The binder covers a surface of the NAD/NADP transhydrogenase alpha subunit from Bacillales where a helix lies beside a set of strands, presenting hydrophobic side chains bordered by charged ones. It is a 92-residue minibinder that meets this surface mainly with its first strand and second helix. All structures and binding effects here are computed predictions, not experimental findings.

Target sequence: MKCIAVYTNSFELFSDIFEQVINTPLADNEEKVIEGITVSESGEVPQNYIDKMKTKTEVVVMKVKDSDITILQHRDVFEIFLPEKEKVVMS

Starting binder: GKHTFELFNGEFIQIPIDVDVNKVSDEEEQKMIEEKNAILDRELVRRAKSLSPKEARILEREIKMIKAVVKAFTKKYFREARAERELRKALQ

Predicted complex (target, then binder):
Amino acid sequence: MKCIAVYTNSFELFSDIFEQVINTPLADNEEKVIEGITVSESGEVPQNYIDKMKTKTEVVVMKVKDSDITILQHRDVFEIFLPEKEKVVMS
Amino acid sequence: GKHTFELFNGEFIQIPIDVDVNKVSDEEEQKMIEEKNAILDRELVRRAKSLSPKEARILEREIKMIKAVVKAFTKKYFREARAERELRKALQ
Repeated sequence: MKCIAVYTNSFELFSDIFEQVINTPLADNEEKVIEGITVSESGEVPQNYIDKMKTKTEVVVMKVKDSDITILQHRDVFEIFLPEKEKVVMS
Repeated sequence: GKHTFELFNGEFIQIPIDVDVNKVSDEEEQKMIEEKNAILDRELVRRAKSLSPKEARILEREIKMIKAVVKAFTKKYFREARAERELRKALQ
């Protein structure tokens, strides 16, 4: 499971980044510079991280079931958890 | 398409997003975004009635996040519908 972290507290900026995420498969060494937004890519993220964060009252968790996407929002970051690239390539 | 969002309390909100290939202007896109926002605002009011103040704050943040995601999908579907319209014109 791949994680994209968007460091912002703006829901509008998050929406713009999320739109890019769902419109274009991201490559591993993708370099995007978006002013005011830091985008970082993580390798494999353990499922128990998501389950652990769900128990915290300061974390908002939303699952987009039809896209197999989970989003965590806490303080000044949105974490977007996507299906692994291996699965995306094979489909 | 149709999108199902799971909330903090295990409940679901379902938002259909269907774009008519014949109505793909920027004005139609913005209208659909505003219509979905209004639906979500009504869901927030309705569901918050039975929640503690802390739970209501969580739901409010979830609704804001759903609005952001729905906006992104709506814009994606409008872009796809515009491409489909151009393809239909090319095949006539």

Each mutant is made from the running best, initially the starting binder, and compared with it. Residues belong to the binder unless marked as the target's.

## Mutant 1

Q: How does predicted affinity change with Phe73 to Ala?

A: It falls. Phe73, on the second helix, rests against target Phe18 and Ile22, whereas Ala makes no lasting contact, probably leaving that hydrophobic patch uncovered. Phe73 stays.

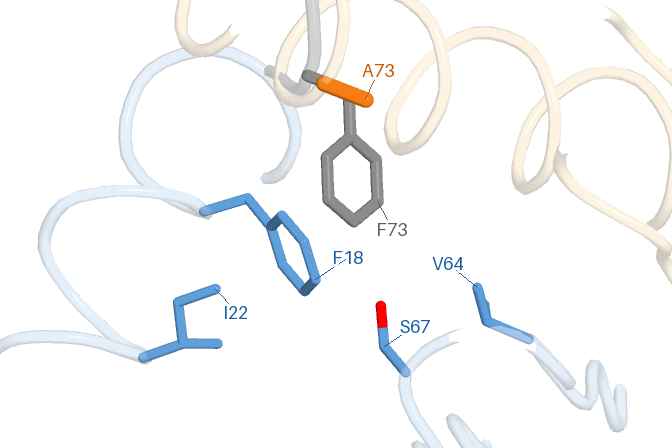
Phe73 to Ala, with the old side chain gray, the new one orange, and target residues including Phe18 and Ile22 blue. Only one of the repeated predictions is pictured each time, with dashes for its possible hydrogen bonds; the text follows the consensus of the predictions, so the two can differ.

## Mutant 2

Q: Is complex formation favoured or disfavoured by Glu34 to Ala with Arg61 to Thr?

A: Strongly favoured, in the prediction. On the second helix, Thr61 keeps the contact with target Val60 but gives up arginine's hydrogen bonds to target Gln73 and the Glu58 backbone. Position 34, on the first helix, has no steady target contact either way. The contacts do not explain the gain, and neither mutation can be credited alone. Both enter the running best.

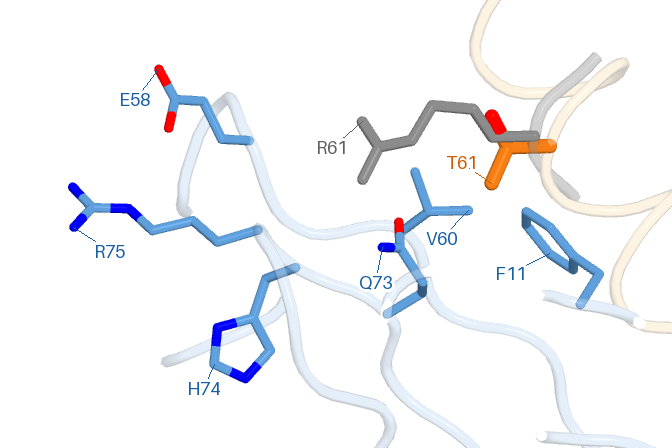
Arg61 to Thr beside target Glu58, Val60 and Gln73.

## Mutant 3

Q: Does His3 to Leu with Ala68 to Val affect binding?

A: It seems to: predicted binding weakens sharply. Position 3, on the first strand, only grazes the target in either form. Ala68 sits against target Phe14 and Ser15; Val also reaches target Phe18 but loses the backbone hydrogen bond to Ser15. Lys75 and Arg79 lose salt bridges too, suggesting that the branched side chain displaces the helix. Neither mutation is kept.

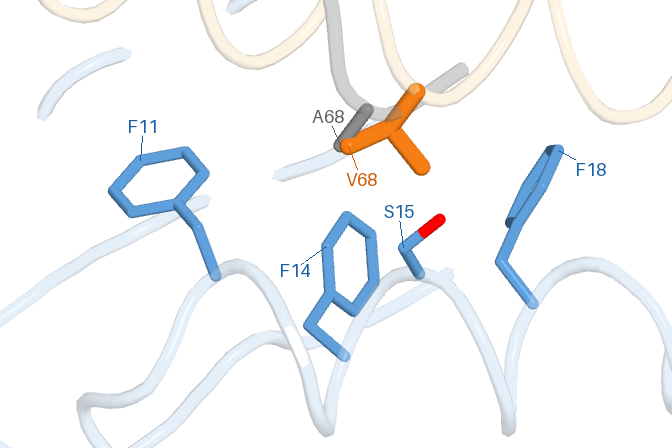
Ala68 to Val beside target Phe14, Ser15 and Phe18.

## Mutant 4

Q: Is Phe12 to Trp with Lys75 to Tyr likely to harm binding?

A: No, the pair is predicted to be about neutral. On the second strand, Trp12 loses phenylalanine's contact with target Lys65. Tyr75 still touches target Glu19 but cannot form lysine's salt bridges to target Asp16 and Glu19. Why these losses cost so little is unclear. The running best stands.

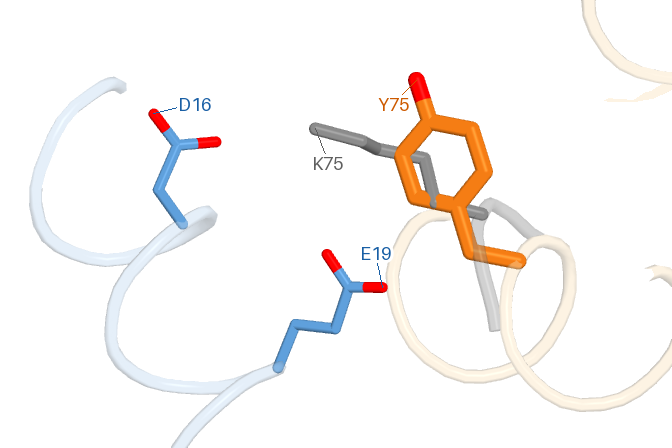
Lys75 to Tyr beside target Asp16 and Glu19.

## Mutant 5

Q: What happens to predicted affinity with Phe8 to Gln and Phe12 to Glu?

A: It rises. Loop residue Phe8 has no stable contact, while Gln lies against target Val60 and Val61 and hydrogen-bonds to the latter's backbone. Glu12 replaces packing against target Lys65 with a salt bridge. Either polar pairing could contribute, and both mutations are carried forward.

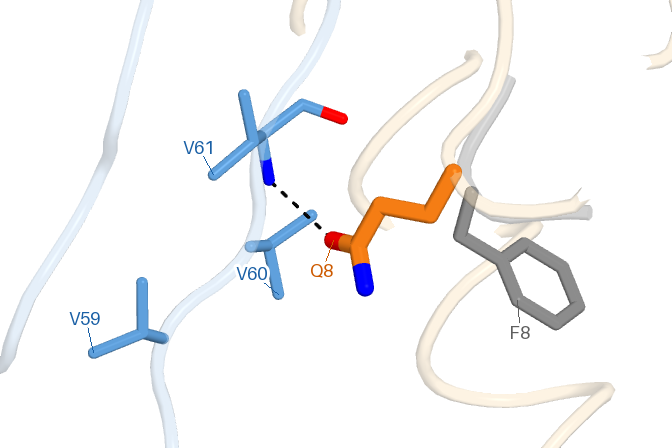
Phe8 to Gln beside target Val59, Val60 and Val61.

## Mutant 6

Q: Do Met65 to Asn and Ala68 to Tyr favour or disfavour complex formation?

A: They strongly disfavour it in the model. Met65 normally nestles among target Val60, Met62, Ile71, Leu72 and Gln73, with Ala68 close against the target helix. The mutant cannot be placed reliably, so its contacts are unknown. A polar group in a greasy site and a ring in a tight space are both plausible causes. Both are dropped.

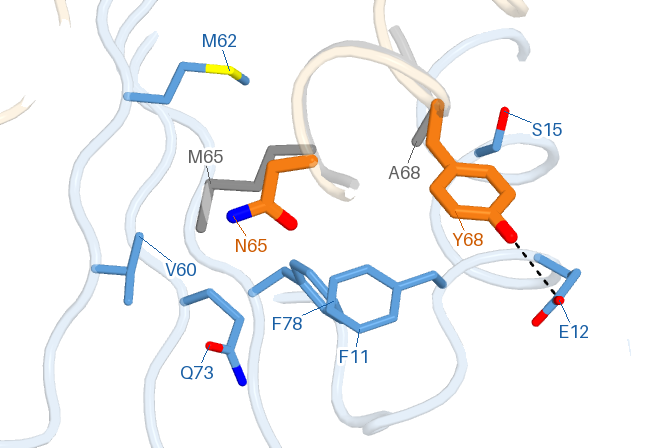
Met65 to Asn and Ala68 to Tyr, with target Phe11, Ser15, Val60 and Met62.

## Mutant 7

Q: Tell me whether Phe5 to Leu with Val69 to Tyr affects binding.

A: It doesn't appear to, as modelled. On the first strand, Leu5 touches target Met62 and Val64, as Phe does. Tyr69 retains valine's contact with target Phe18, adds target Val64 and Ile69, and hydrogen-bonds to target Ser67. Contacts lost by His3 and Phe73 may offset these additions. The running best is unchanged.

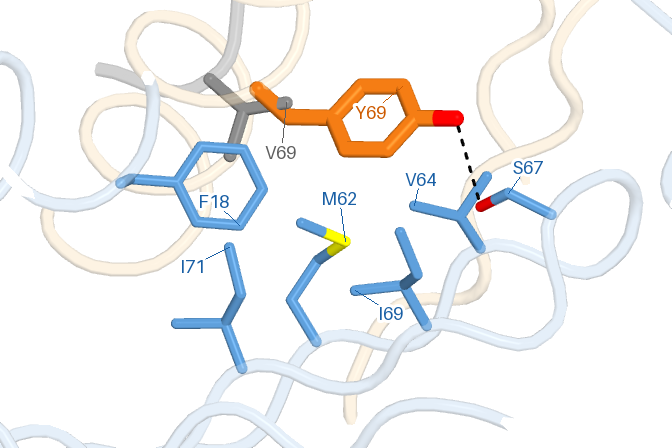
Val69 to Tyr beside target Phe18, Val64, Ser67 and Ile69.

## Mutant 8

Q: Are Ala72 to Lys and Glu80 to Ile likely to harm binding?

A: Yes, they are predicted to. Lys72 keeps alanine's contacts with target Phe18 and Glu19 and reaches target Met90, but neighbouring Phe73 loses target Ile22 and Val64. The longer side chain may disturb how the helix sits. Position 80, further along, makes no steady contact, though its mutation could still matter. Neither is retained.

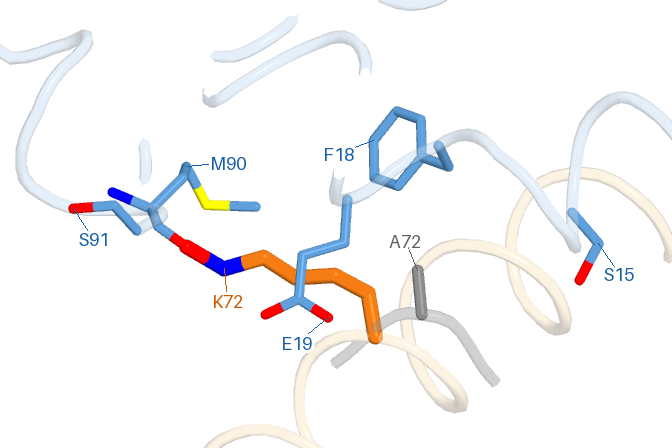
Ala72 to Lys beside target Phe18, Glu19 and Met90.

## Mutant 9

Q: Describe the change in predicted affinity from Lys2 to Asn with Glu6 to Phe.

A: It falls steeply. Position 2 only brushes target Asp66 either way. Phe6 preserves the strand's backbone pairing with target Lys63 and lies against target Lys63 and Lys65, but Glu12 loses its salt bridge. Removing a negative charge beside these lysines may be the cost. The running best stays.

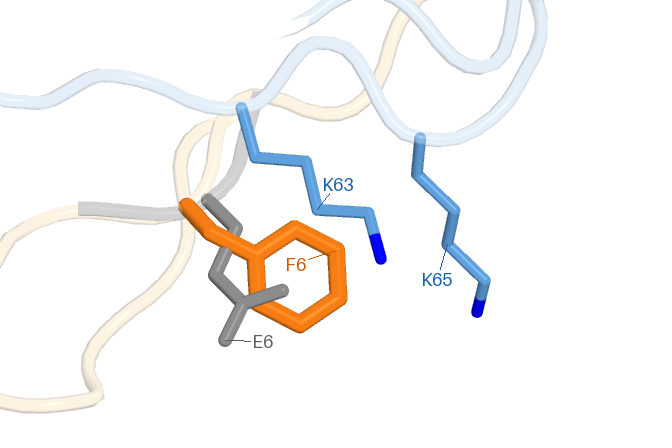
Glu6 to Phe beside target Lys63 and Lys65.

## Mutant 10

Q: Is complex formation favoured or disfavoured by Ala68 to Arg?

A: Heavily disfavoured, by prediction. Arg still meets target Phe14 and Ser15, adding target Phe11 and a salt bridge to target Glu12, but the backbone hydrogen bond to target Ser15 disappears. Together with the Val and Tyr mutants, this single mutation suggests that the helices approach too closely here for a larger residue. Ala68 remains.

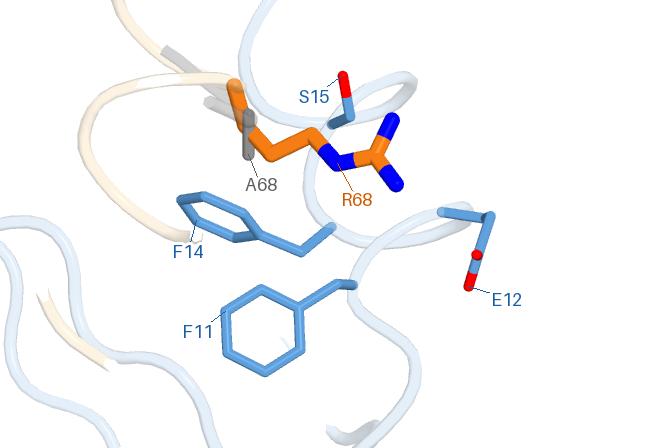
Ala68 to Arg beside target Phe11, Glu12, Phe14 and Ser15.

## Mutant 11

Q: Do Thr61 to Ile and Ala72 to Ser affect binding?

A: They don't appear to in the prediction. Ile61 adds target Phe11 to threonine's contact with target Val60, and Ser72 touches target Phe18 and Glu19 just as Ala does. Met65 and Phe73 shed some packing, but the new side chains are probably compact enough to fit. Neither is adopted.

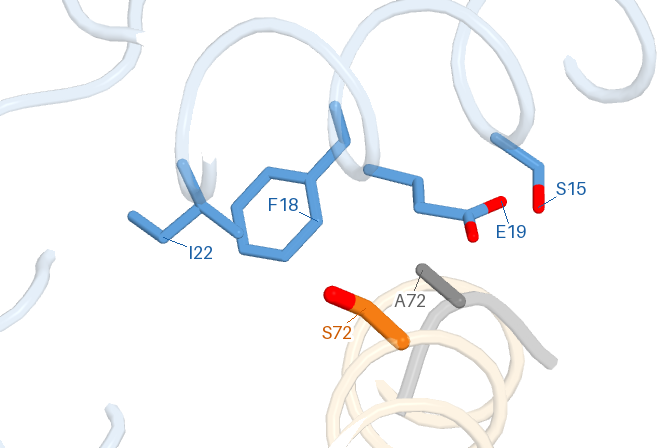
Ala72 to Ser beside target Phe18 and Glu19.

## Mutant 12

Q: Is Lys75 to Arg likely to harm binding?

A: No, it is predicted to be beneficial. Both side chains reach from the second helix to lie against target Glu19 and form a salt bridge with it, so the contacts alone do not explain the gain. Arginine's broad charged group may pair better with the carboxylate. Arg75 joins the running best.

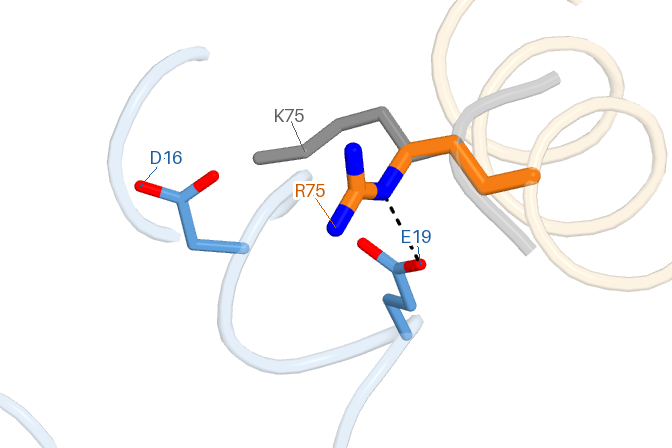
Lys75 to Arg beside target Asp16 and Glu19.

## Mutant 13

Q: How does predicted affinity respond to Phe5 to Leu with Glu62 to Tyr?

A: It falls. Leu5 again preserves contact with target Met62 and Val64. Glu62 touches target Val60, while Tyr extends to target Val61 and Met62 and hydrogen-bonds to the Val61 backbone. Meanwhile His3 loses target Asp66 and Ile58 loses target Val60, so accommodating the ring may unsettle other contacts. Both mutations are set aside.

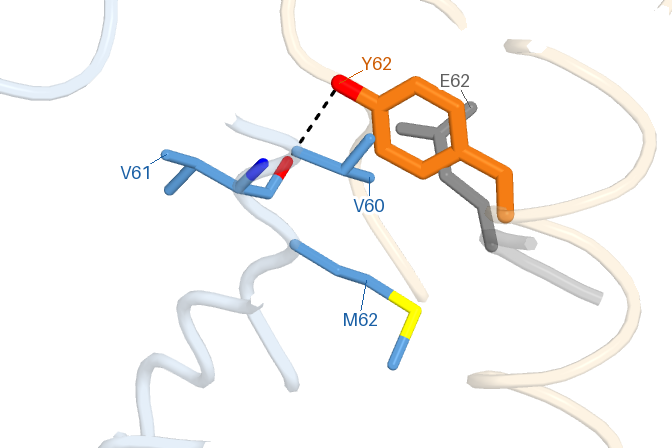
Glu62 to Tyr beside target Val60, Val61 and Met62.

## Mutant 14

Q: Does Val69 to Met with Lys71 to Arg favour or disfavour the complex?

A: The pair is predicted to disfavour it greatly. Val69 contacts target Phe18 and Val64; Met adds target Phe14, Met62 and Ile71. Lys71 hardly reaches the target, whereas Arg hydrogen-bonds to target Ser15 and forms a salt bridge with target Asp16. However, Met65 loses target Val60 and Leu72, perhaps crowded by the new methionine one turn away. Neither is kept.

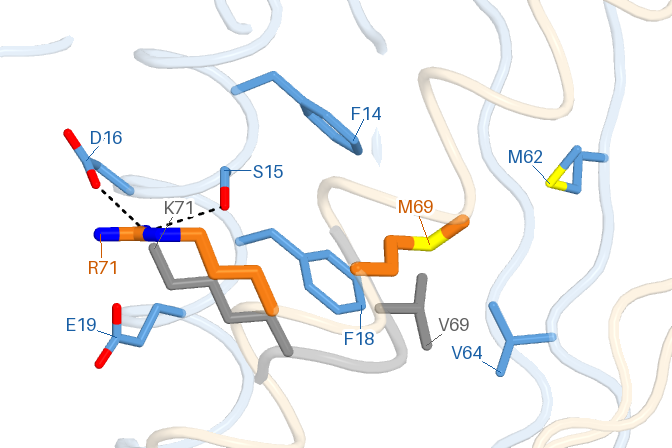
Val69 to Met and Lys71 to Arg beside target Ser15, Asp16, Phe18 and Met62.

## Mutant 15

Q: Tell me whether Glu12 to Lys with Ile58 to Phe affects binding.

A: It seems to: modelled binding becomes much weaker. Lys12 puts a positive charge beside target Lys65, replacing a salt bridge with likely repulsion. On the second helix, Phe58 adds target Val59 to isoleucine's contact with target Val60, while Gln8 loses its hydrogen bond to that Val59 backbone. Either mutation may contribute, and the running best stands.

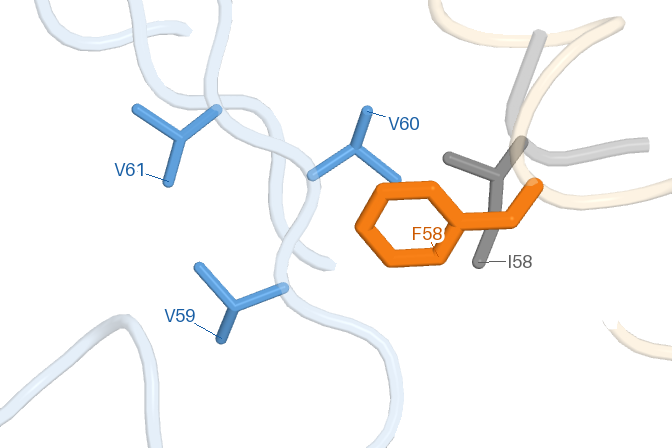
Ile58 to Phe beside target Val59, Val60 and Val61.

## Mutant 16

Q: Are Thr4 to Trp and Met65 to Trp likely to harm binding?

A: Yes, the predicted harm is large. Trp4 preserves the strand's backbone hydrogen bonds but loses threonine's packing against target Lys65. Trp65 keeps methionine's partners, adds target Val61 and Phe78, and hydrogen-bonds to target Gln73. Yet Val69 and Phe73 both lose target Val64, as though the ring props the helix away. Both mutations are discarded.

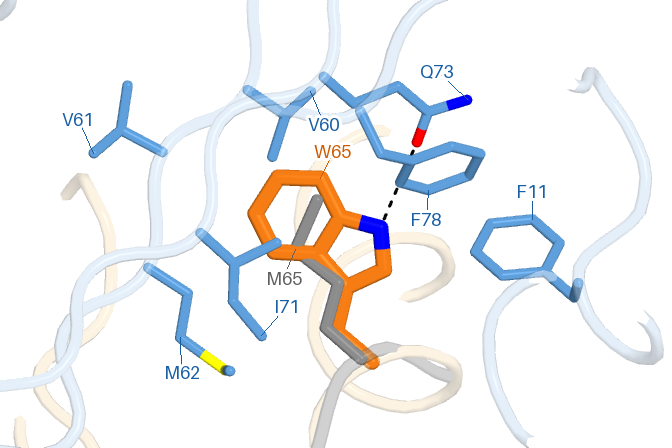
Met65 to Trp among target Val60, Met62, Gln73 and Phe78.

## Mutant 17

Q: Describe the change in predicted affinity from Phe5 to Trp with Met65 to Phe.

A: It drops sharply. Trp5 still meets target Met62 and Val64. Phe65 keeps most of methionine's contacts, trading target Leu72 for Phe78, while His3 and Ile58 lose their contacts. Bulkier rings may fit this core poorly, though their separate effects are unknown. Neither is carried forward.

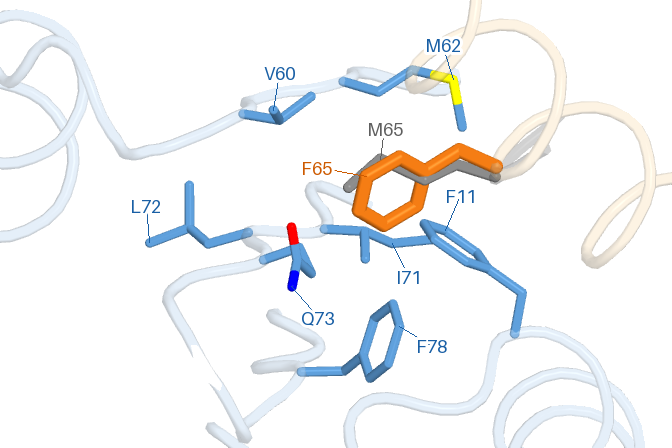
Met65 to Phe among target Phe11, Met62, Leu72 and Phe78.

## What the target wants

The best design overall is mutant 12, predicted to bind far better than the start. It carries Phe8 to Gln, Phe12 to Glu, Glu34 to Ala, Arg61 to Thr and Lys75 to Arg.

Final binder: GKHTFELQNGEEIQIPIDVDVNKVSDEEEQKMIAEKNAILDRELVRRAKSLSPKEARILETEIKMIKAVVKAFTRKYFREARAERELRKALQ

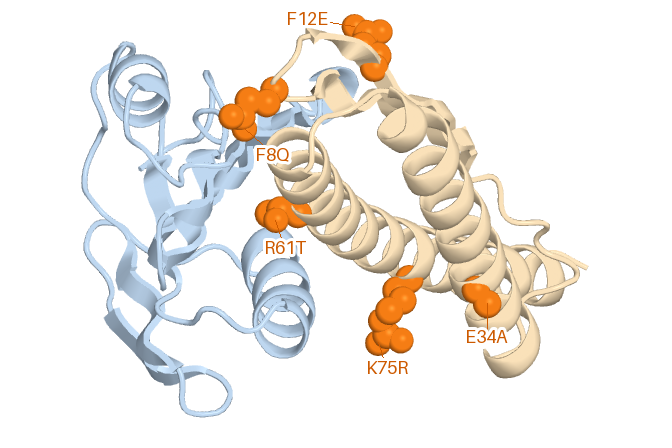
The final complex, with the target pale blue, the binder pale orange and side chains that differ from the start as orange spheres.

The predictions favour a hydrophobic core with flexible Met65 among target Phe11, Val60, Met62 and Ile71, supported by Phe5, Ile66, Val69 and a large side chain at Phe73. Against the target helix they favour small residues: Ala at 68, and Ala or Ser at 72. Compact Thr or Ile suits position 61.

Around the core, the favoured design pairs the backbone of Thr4 and Glu6 with target Lys65 and Lys63, and offers Gln8 to the backbone of target Val59 and Val61. Its charges complement the target's, with Glu6 and Glu12 near target Lys65, and Arg75 and Arg79 at target Glu19.

The predictions argue against enlarging Ala68 or trimming Phe73 to Ala. Less certainly, because the mutations come in pairs, they discourage Asn or aromatic rings at 65, Tyr at 62, Met at 69, Lys at 72, and losing the acids near target Lys65. A side chain that gains contacts often does so while its neighbours lose theirs, so judge each mutation across the whole interface.